Interviewer: How does a small protein grip a surface where greasy and aromatic side chains sit among histidines and charged groups? That is the problem this site on a DinB-like domain-containing protein poses for a 64-residue minibinder.

The target: MELLIKELKKLLIGGGAHVGLKDAAADIPFAMLGERPHGLPYSIWQLVEHIRIAQWDMLEFSKDGNHKSPKWPDEYWPEENAPADKNSWDKTLKQIDDDLNEFIELIQKRDLYEPIPHGSGQNILREAFQIADHAAYHIAEIVVIRRLLGIWK

The starting binder: RPFDWNDNLSERLLRAVIITRKAAAYEGDDGDALFAEDPDSDDGVLGVTKDEFVDLLTEAMKAF

Predicted structure:
Amino acid sequence: MELLIKELKKLLIGGGAHVGLKDAAADIPFAMLGERPHGLPYSIWQLVEHIRIAQWDMLEFSKDGNHKSPKWPDEYWPEENAPADKNSWDKTLKQIDDDLNEFIELIQKRDLYEPIPHGSGQNILREAFQIADHAAYHIAEIVVIRRLLGIWK
Amino acid sequence: RPFDWNDNLSERLLRAVIITRKAAAYEGDDGDALFAEDPDSDDGVLGVTKDEFVDLLTEAMKAF
Repeated sequence: MELLIKELKKLLIGGGAHVGLKDAAADIPFAMLGERPHGLPYSIWQLVEHIRIAQWDMLEFSKDGNHKSPKWPDEYWPEENAPADKNSWDKTLKQIDDDLNEFIELIQKRDLYEPIPHGSGQNILREAFQIADHAAYHIAEIVVIRRLLGIWK
Repeated sequence: RPFDWNDNLSERLLRAVIITRKAAAYEGDDGDALFAEDPDSDDGVLGVTKDEFVDLLTEAMKAF
């Protein structure tokens, strides 16, 4: 069990085989956060906020039987292509980190295998894998957008 | 909860995920080396043209 939790923490934090969100989102000129190169449907801002919303939704679902998920797909995405200001950008990044740390604390206290009572067969282990995999999925797209914009590395 | 994994990913979506992760991990200096020059070719690191890549990436972004 402790080894499983240790490996889940590594996977959730990222930065192993794939670049983590902190590195993928670091040092981006504010004006570029709203760019959608080649007619792609989402900007860096939209992808990062989407990661936040999905992670937050999975965390709250894991905690609370009264949690009401957003409506898929539209409510998992921000409407605006760019953050309102730098404070909104910084707050989104901080909230992702705070919610991730809360989830990491949760997996240390919960039975990972027990079905979540208000779910349809999900357990905490499945939520942990989905949070990590979903983040890695969209982080790769963030890096690709940065390459297309000429602002990666 | 409405967001959950789909058990039956399409082969096209799976290909899009694979080539997107390869593009993100690419460490070479020449971005043109990523893409095939011609739709009938498997050259380039990704084996697709830039236009094909953009189409696949668009589908992948919307899937999850």

Designer: It has to cover the nonpolar patches without stranding the polar groups. All structures and binding changes here are computed, not measured.

Interviewer: What does R1H do, in the binder's opening loop?

Designer: Predicted binding is about the same, so the parent, our best design so far, stays. Arg1 lies against target Asp57, Met58 and Phe61 and forms a salt bridge with Glu127. Histidine keeps Phe61 and hydrogen-bonds to Glu127, which may be enough.

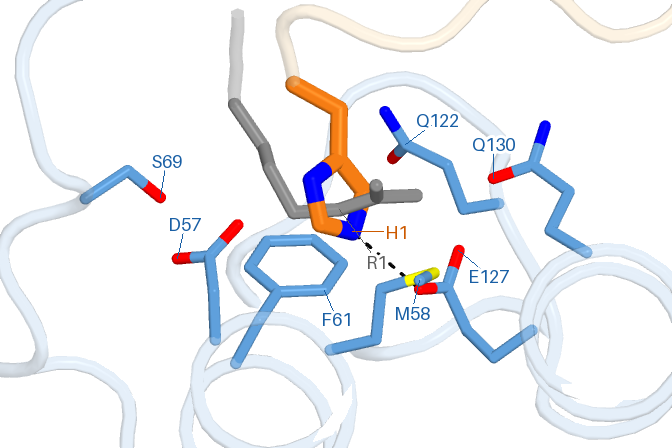
R1H, with the old side chain gray, the new one orange, and target residues including Phe61 and Glu127 blue. These views use one predicted model apiece and draw its polar contacts as dashes; the text goes by what most predictions agree on, which may be fewer bonds.

Interviewer: And A24W, in the first helix?

Designer: It is expected to reduce affinity. Ala24 nestles against target Ala140 and Val143, whereas tryptophan cannot be placed reliably. The space probably suits something small.

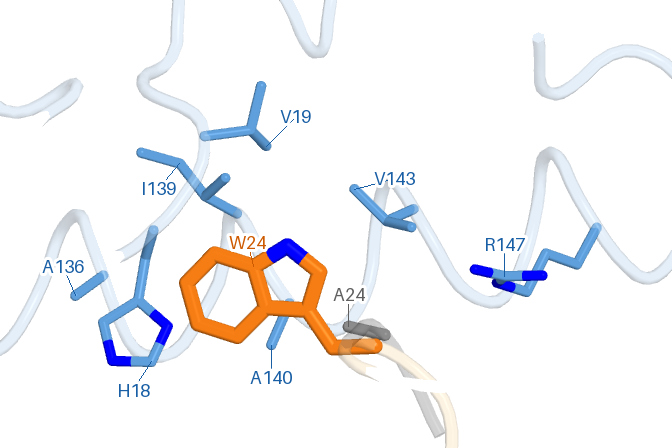
A24W beside target Ala140, Val143 and Arg147.

Interviewer: What about R21F, on the same helix?

Designer: The modelled interaction hardly changes. Arg21 only grazes the target in this parent. Phenylalanine settles against target His18, Ala136 and Ala140, with no evident benefit.

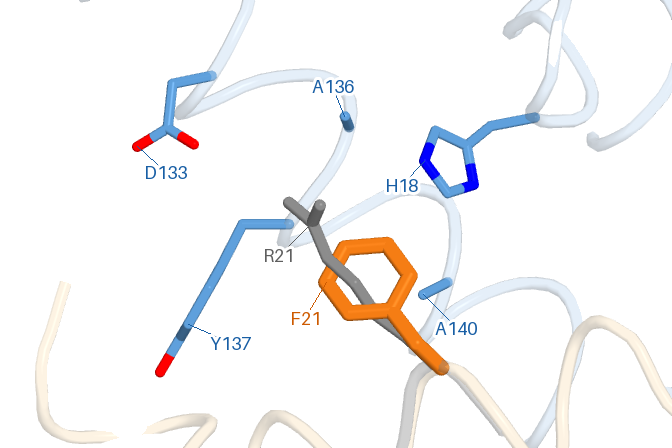
R21F near target His18, Ala136 and Ala140.

Interviewer: How does V54I fare, in the second helix?

Designer: It outperforms in silico and becomes the parent. Val54 touches target His38 and Leu40, while isoleucine keeps only His38. The larger branch may fit that loop better, though the contacts alone don't explain the gain.

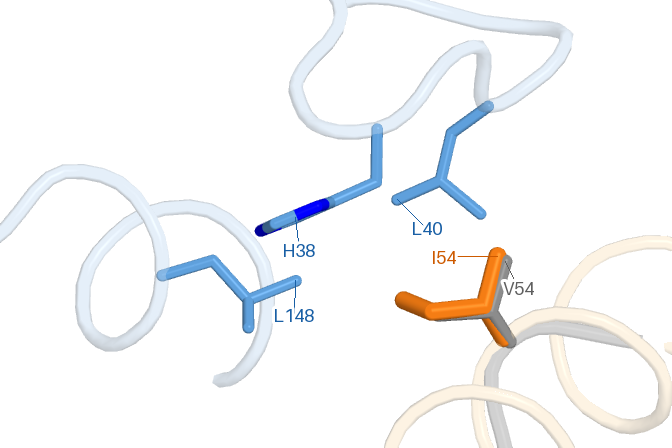
V54I with target His38 and Leu40.

Interviewer: And F64V, at the binder's C-terminus?

Designer: Predicted affinity holds level, and Phe64 stays. Both residues rest on target Tyr137 and hydrogen-bond to target histidines through their backbone, so the aromatic ring seems dispensable.

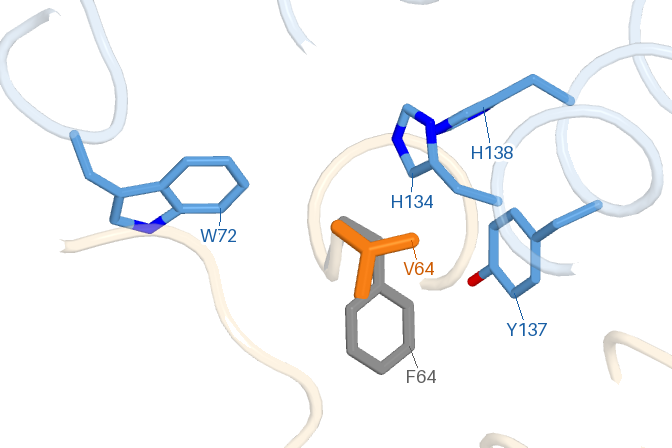
F64V among target His134, Tyr137 and His138.

Interviewer: What happens with D4Q + I54S?

Designer: The pair is predicted to weaken binding greatly. In the parent, Asp4 forms a salt bridge with target Arg126, and Ile54 leans on target His38. Neither replacement has a dependable modelled position. Losing the charge, the nonpolar bulk or both could be responsible.

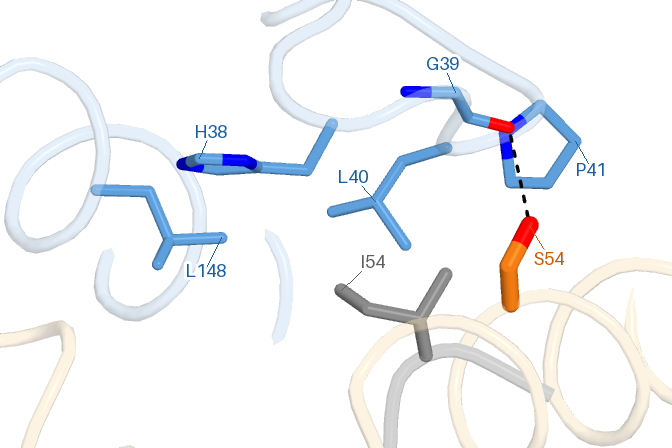
I54S near target His38, Leu40 and Pro41.

Interviewer: What about G31I, in the loop between the helices?

Designer: The modelled interaction gets much stronger, and this candidate becomes the parent. Glycine has no lasting contact, while isoleucine reaches target Arg147 and Leu148. It plausibly adds a hydrophobic anchor against the leucine and the arginine's carbon stem.

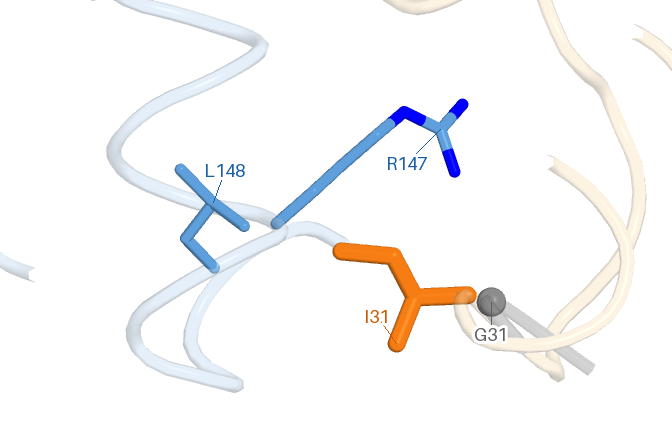
G31I beside target Arg147 and Leu148.

Interviewer: And A60G + F64L?

Designer: Together they are expected to enhance affinity, and both carry forward. Ala60's backbone hydrogen bond to target Tyr137 goes, leaving glycine in faint contact. Leu64 preserves the packing on Tyr137 and the backbone bonds to target His50, His134 and His138. Elsewhere, binder Trp5 gains contact with Tyr137, binder Asn6 hydrogen-bonds to target Asp133, and binder Asp7 pairs with target Arg126. A slimmer C-terminal end may let the opening loop settle, but neither swap can be credited alone.

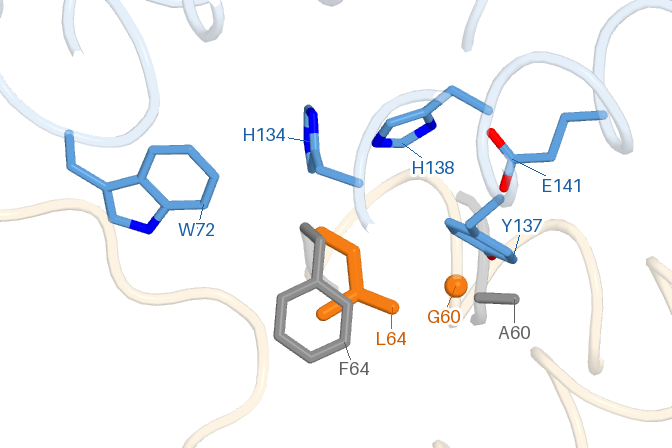
A60G + F64L with target His134, Tyr137, His138 and Glu141.

Interviewer: How does A23W compare, in the first helix?

Designer: It is computed to be unfavorable. Ala23 hydrogen-bonds to target Arg147 through its backbone. Tryptophan instead covers target Val144, Arg147 and Leu148, but binder Tyr26 and Ile31 stop packing against that arginine, and binder Gly28 loses its bond to it. The ring appears to displace the binder's own loop.

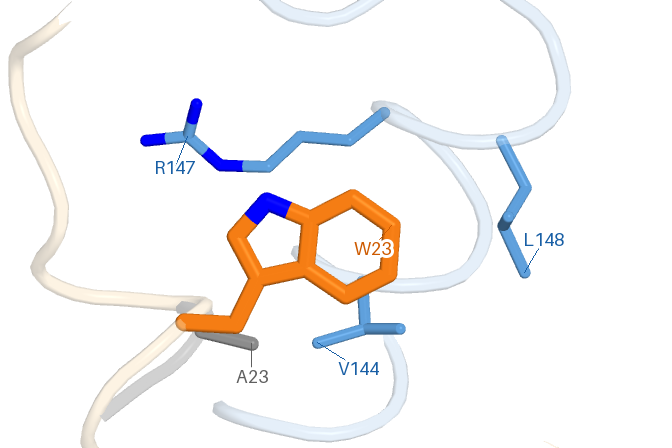
A23W beside target Val144, Arg147 and Leu148.

Interviewer: And T20Y, a turn earlier?

Designer: That candidate underperforms badly in silico. Thr20 fits against target Tyr137, Ala140 and Glu141. Tyrosine adds a hydrogen bond to Glu141 but gives up Ala140. Despite some new contacts elsewhere, binder Trp5 leaves target His134 and Tyr137, and binder Asn6 lets go of target Asp133. The larger side chain probably crowds this stretch.

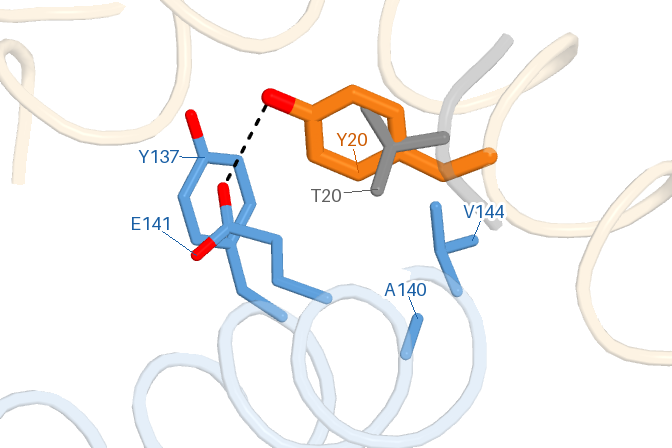
T20Y facing target Tyr137, Ala140 and Glu141.

Interviewer: What does A63M do, late in the second helix?

Designer: It is predicted to weaken binding. Both residues merely brush target Trp72. Binder Asn6 loses its bond to target Asp133, but the local contacts offer no explanation.

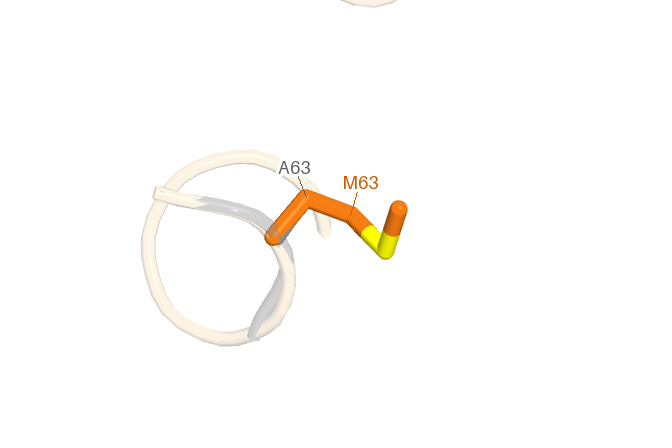
A63M, with no target residue close enough to be drawn.

Interviewer: What about R21L?

Designer: The modelled interaction gets weaker. In this parent, Arg21 forms a salt bridge with target Asp133 and touches Ala140. Leucine contacts target His18 and Ala140 but cannot pair with the acid, and binder Asn6 loses its bond there too. Phenylalanine may have been tolerated because that earlier parent had no such bridge to lose.

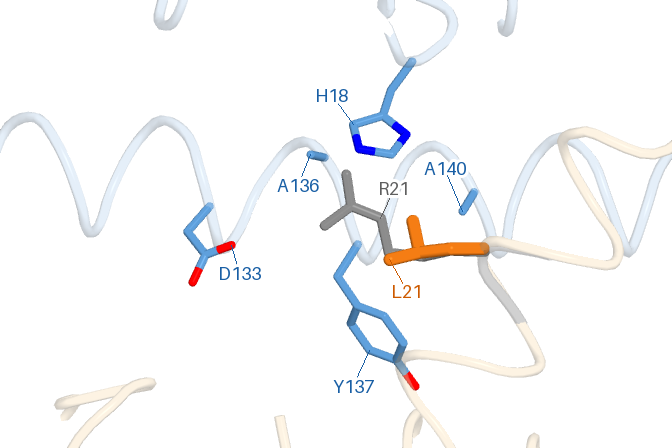
R21L near target His18, Asp133 and Ala140.

Interviewer: And F3Y, in the opening loop?

Designer: It is computed to be roughly neutral, so Phe3 stays. Phenylalanine sits among target Met58, Trp72, Tyr76 and His134, while tyrosine keeps only Trp72. Why the thinner packing costs so little is unclear.

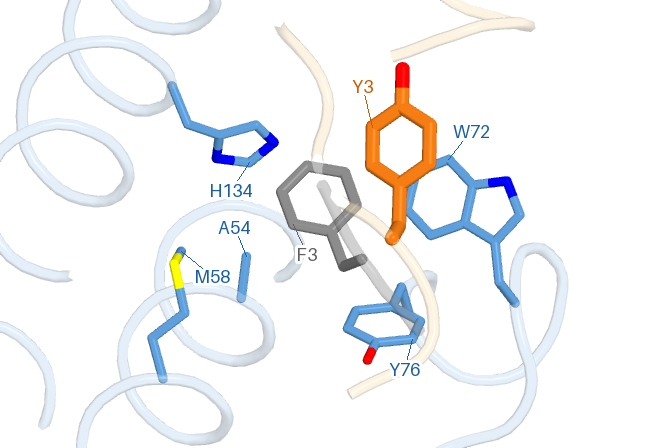
F3Y among target Met58, Trp72, Tyr76 and His134.

Interviewer: How about K50L, in the second helix?

Designer: The swap is expected to reduce affinity. Lys50 lies along target His38, whereas leucine only skims His38 and Leu148. The opening loop also shifts, costing binder Arg1 its salt bridge with target Glu127. Lysine's longer reach may matter here.

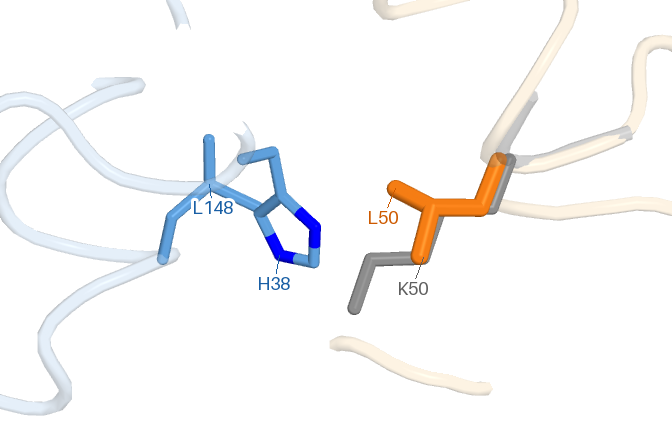
K50L with target His38 and Leu148.

Interviewer: What does F53I do, a turn further on?

Designer: It is predicted to weaken binding sharply. Phe53 presses on target Val144, which isoleucine scarcely reaches. Binder Ile31, Lys50 and Asn6 also lose contacts with target Leu148, His38 and Asp133, respectively, suggesting that the ring braces the wider interface.

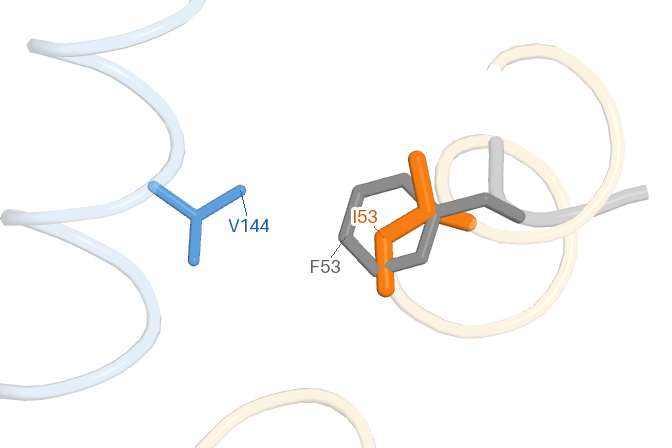
F53I opposite target Val144.

Interviewer: And L57V, on the same helix?

Designer: It ties with the parent in silico, so Leu57 stays. Leucine touches target Leu40 and Glu141. Valine retains Leu40, perhaps the more useful partner for a nonpolar side chain.

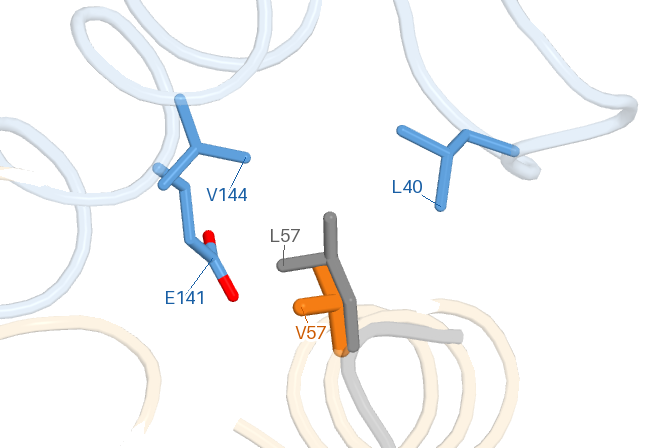
L57V near target Leu40, Glu141 and Val144.

Interviewer: Which candidate comes out best overall?

Designer: The one carrying G31I + V54I + A60G + F64L, which is predicted to bind far more strongly than the start and has a confidently modelled interface.

Its sequence: RPFDWNDNLSERLLRAVIITRKAAAYEGDDIDALFAEDPDSDDGVLGVTKDEFIDLLTEGMKAL

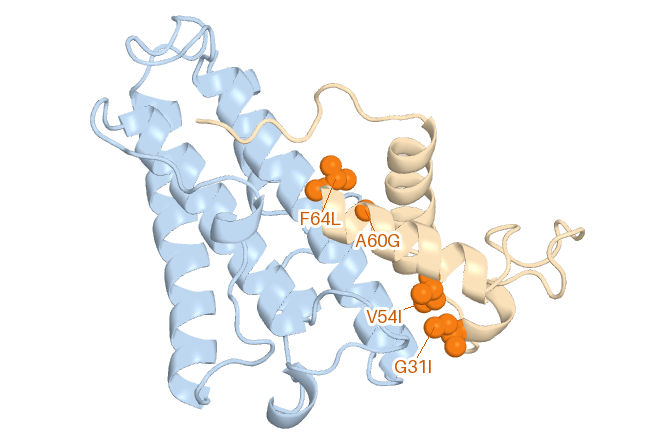
The final complex, with the target pale blue, the binder pale orange and the side chains that differ from the start as orange spheres.

Interviewer: So what does this target want from a binder?

Designer: The predictions favor nonpolar anchors: binder Ile31 against target Arg147 and Leu148, binder Phe53 on target Val144, and binder Ile54 with the long Lys50 at target His38. Binder Met61, never varied, lies across target Leu40, Pro41, Tyr42 and Ile145. Binder Gly60 and Leu64 are favored as a pair, with the terminal backbone bonding to the target's histidines.

The modelled interface also uses aromatic rings at binder positions 3 and 5, and complementary charges: binder Asp4 and Asp7 for target Arg126, and binder Arg21 for target Asp133. Binder positions 1, 3, 57 and 64 allow some variation. The predictions argue against bulky residues at 20, 23, 24 and 63, against leucine at 21 or 50, and against trading the ring at 53 for a shorter branch.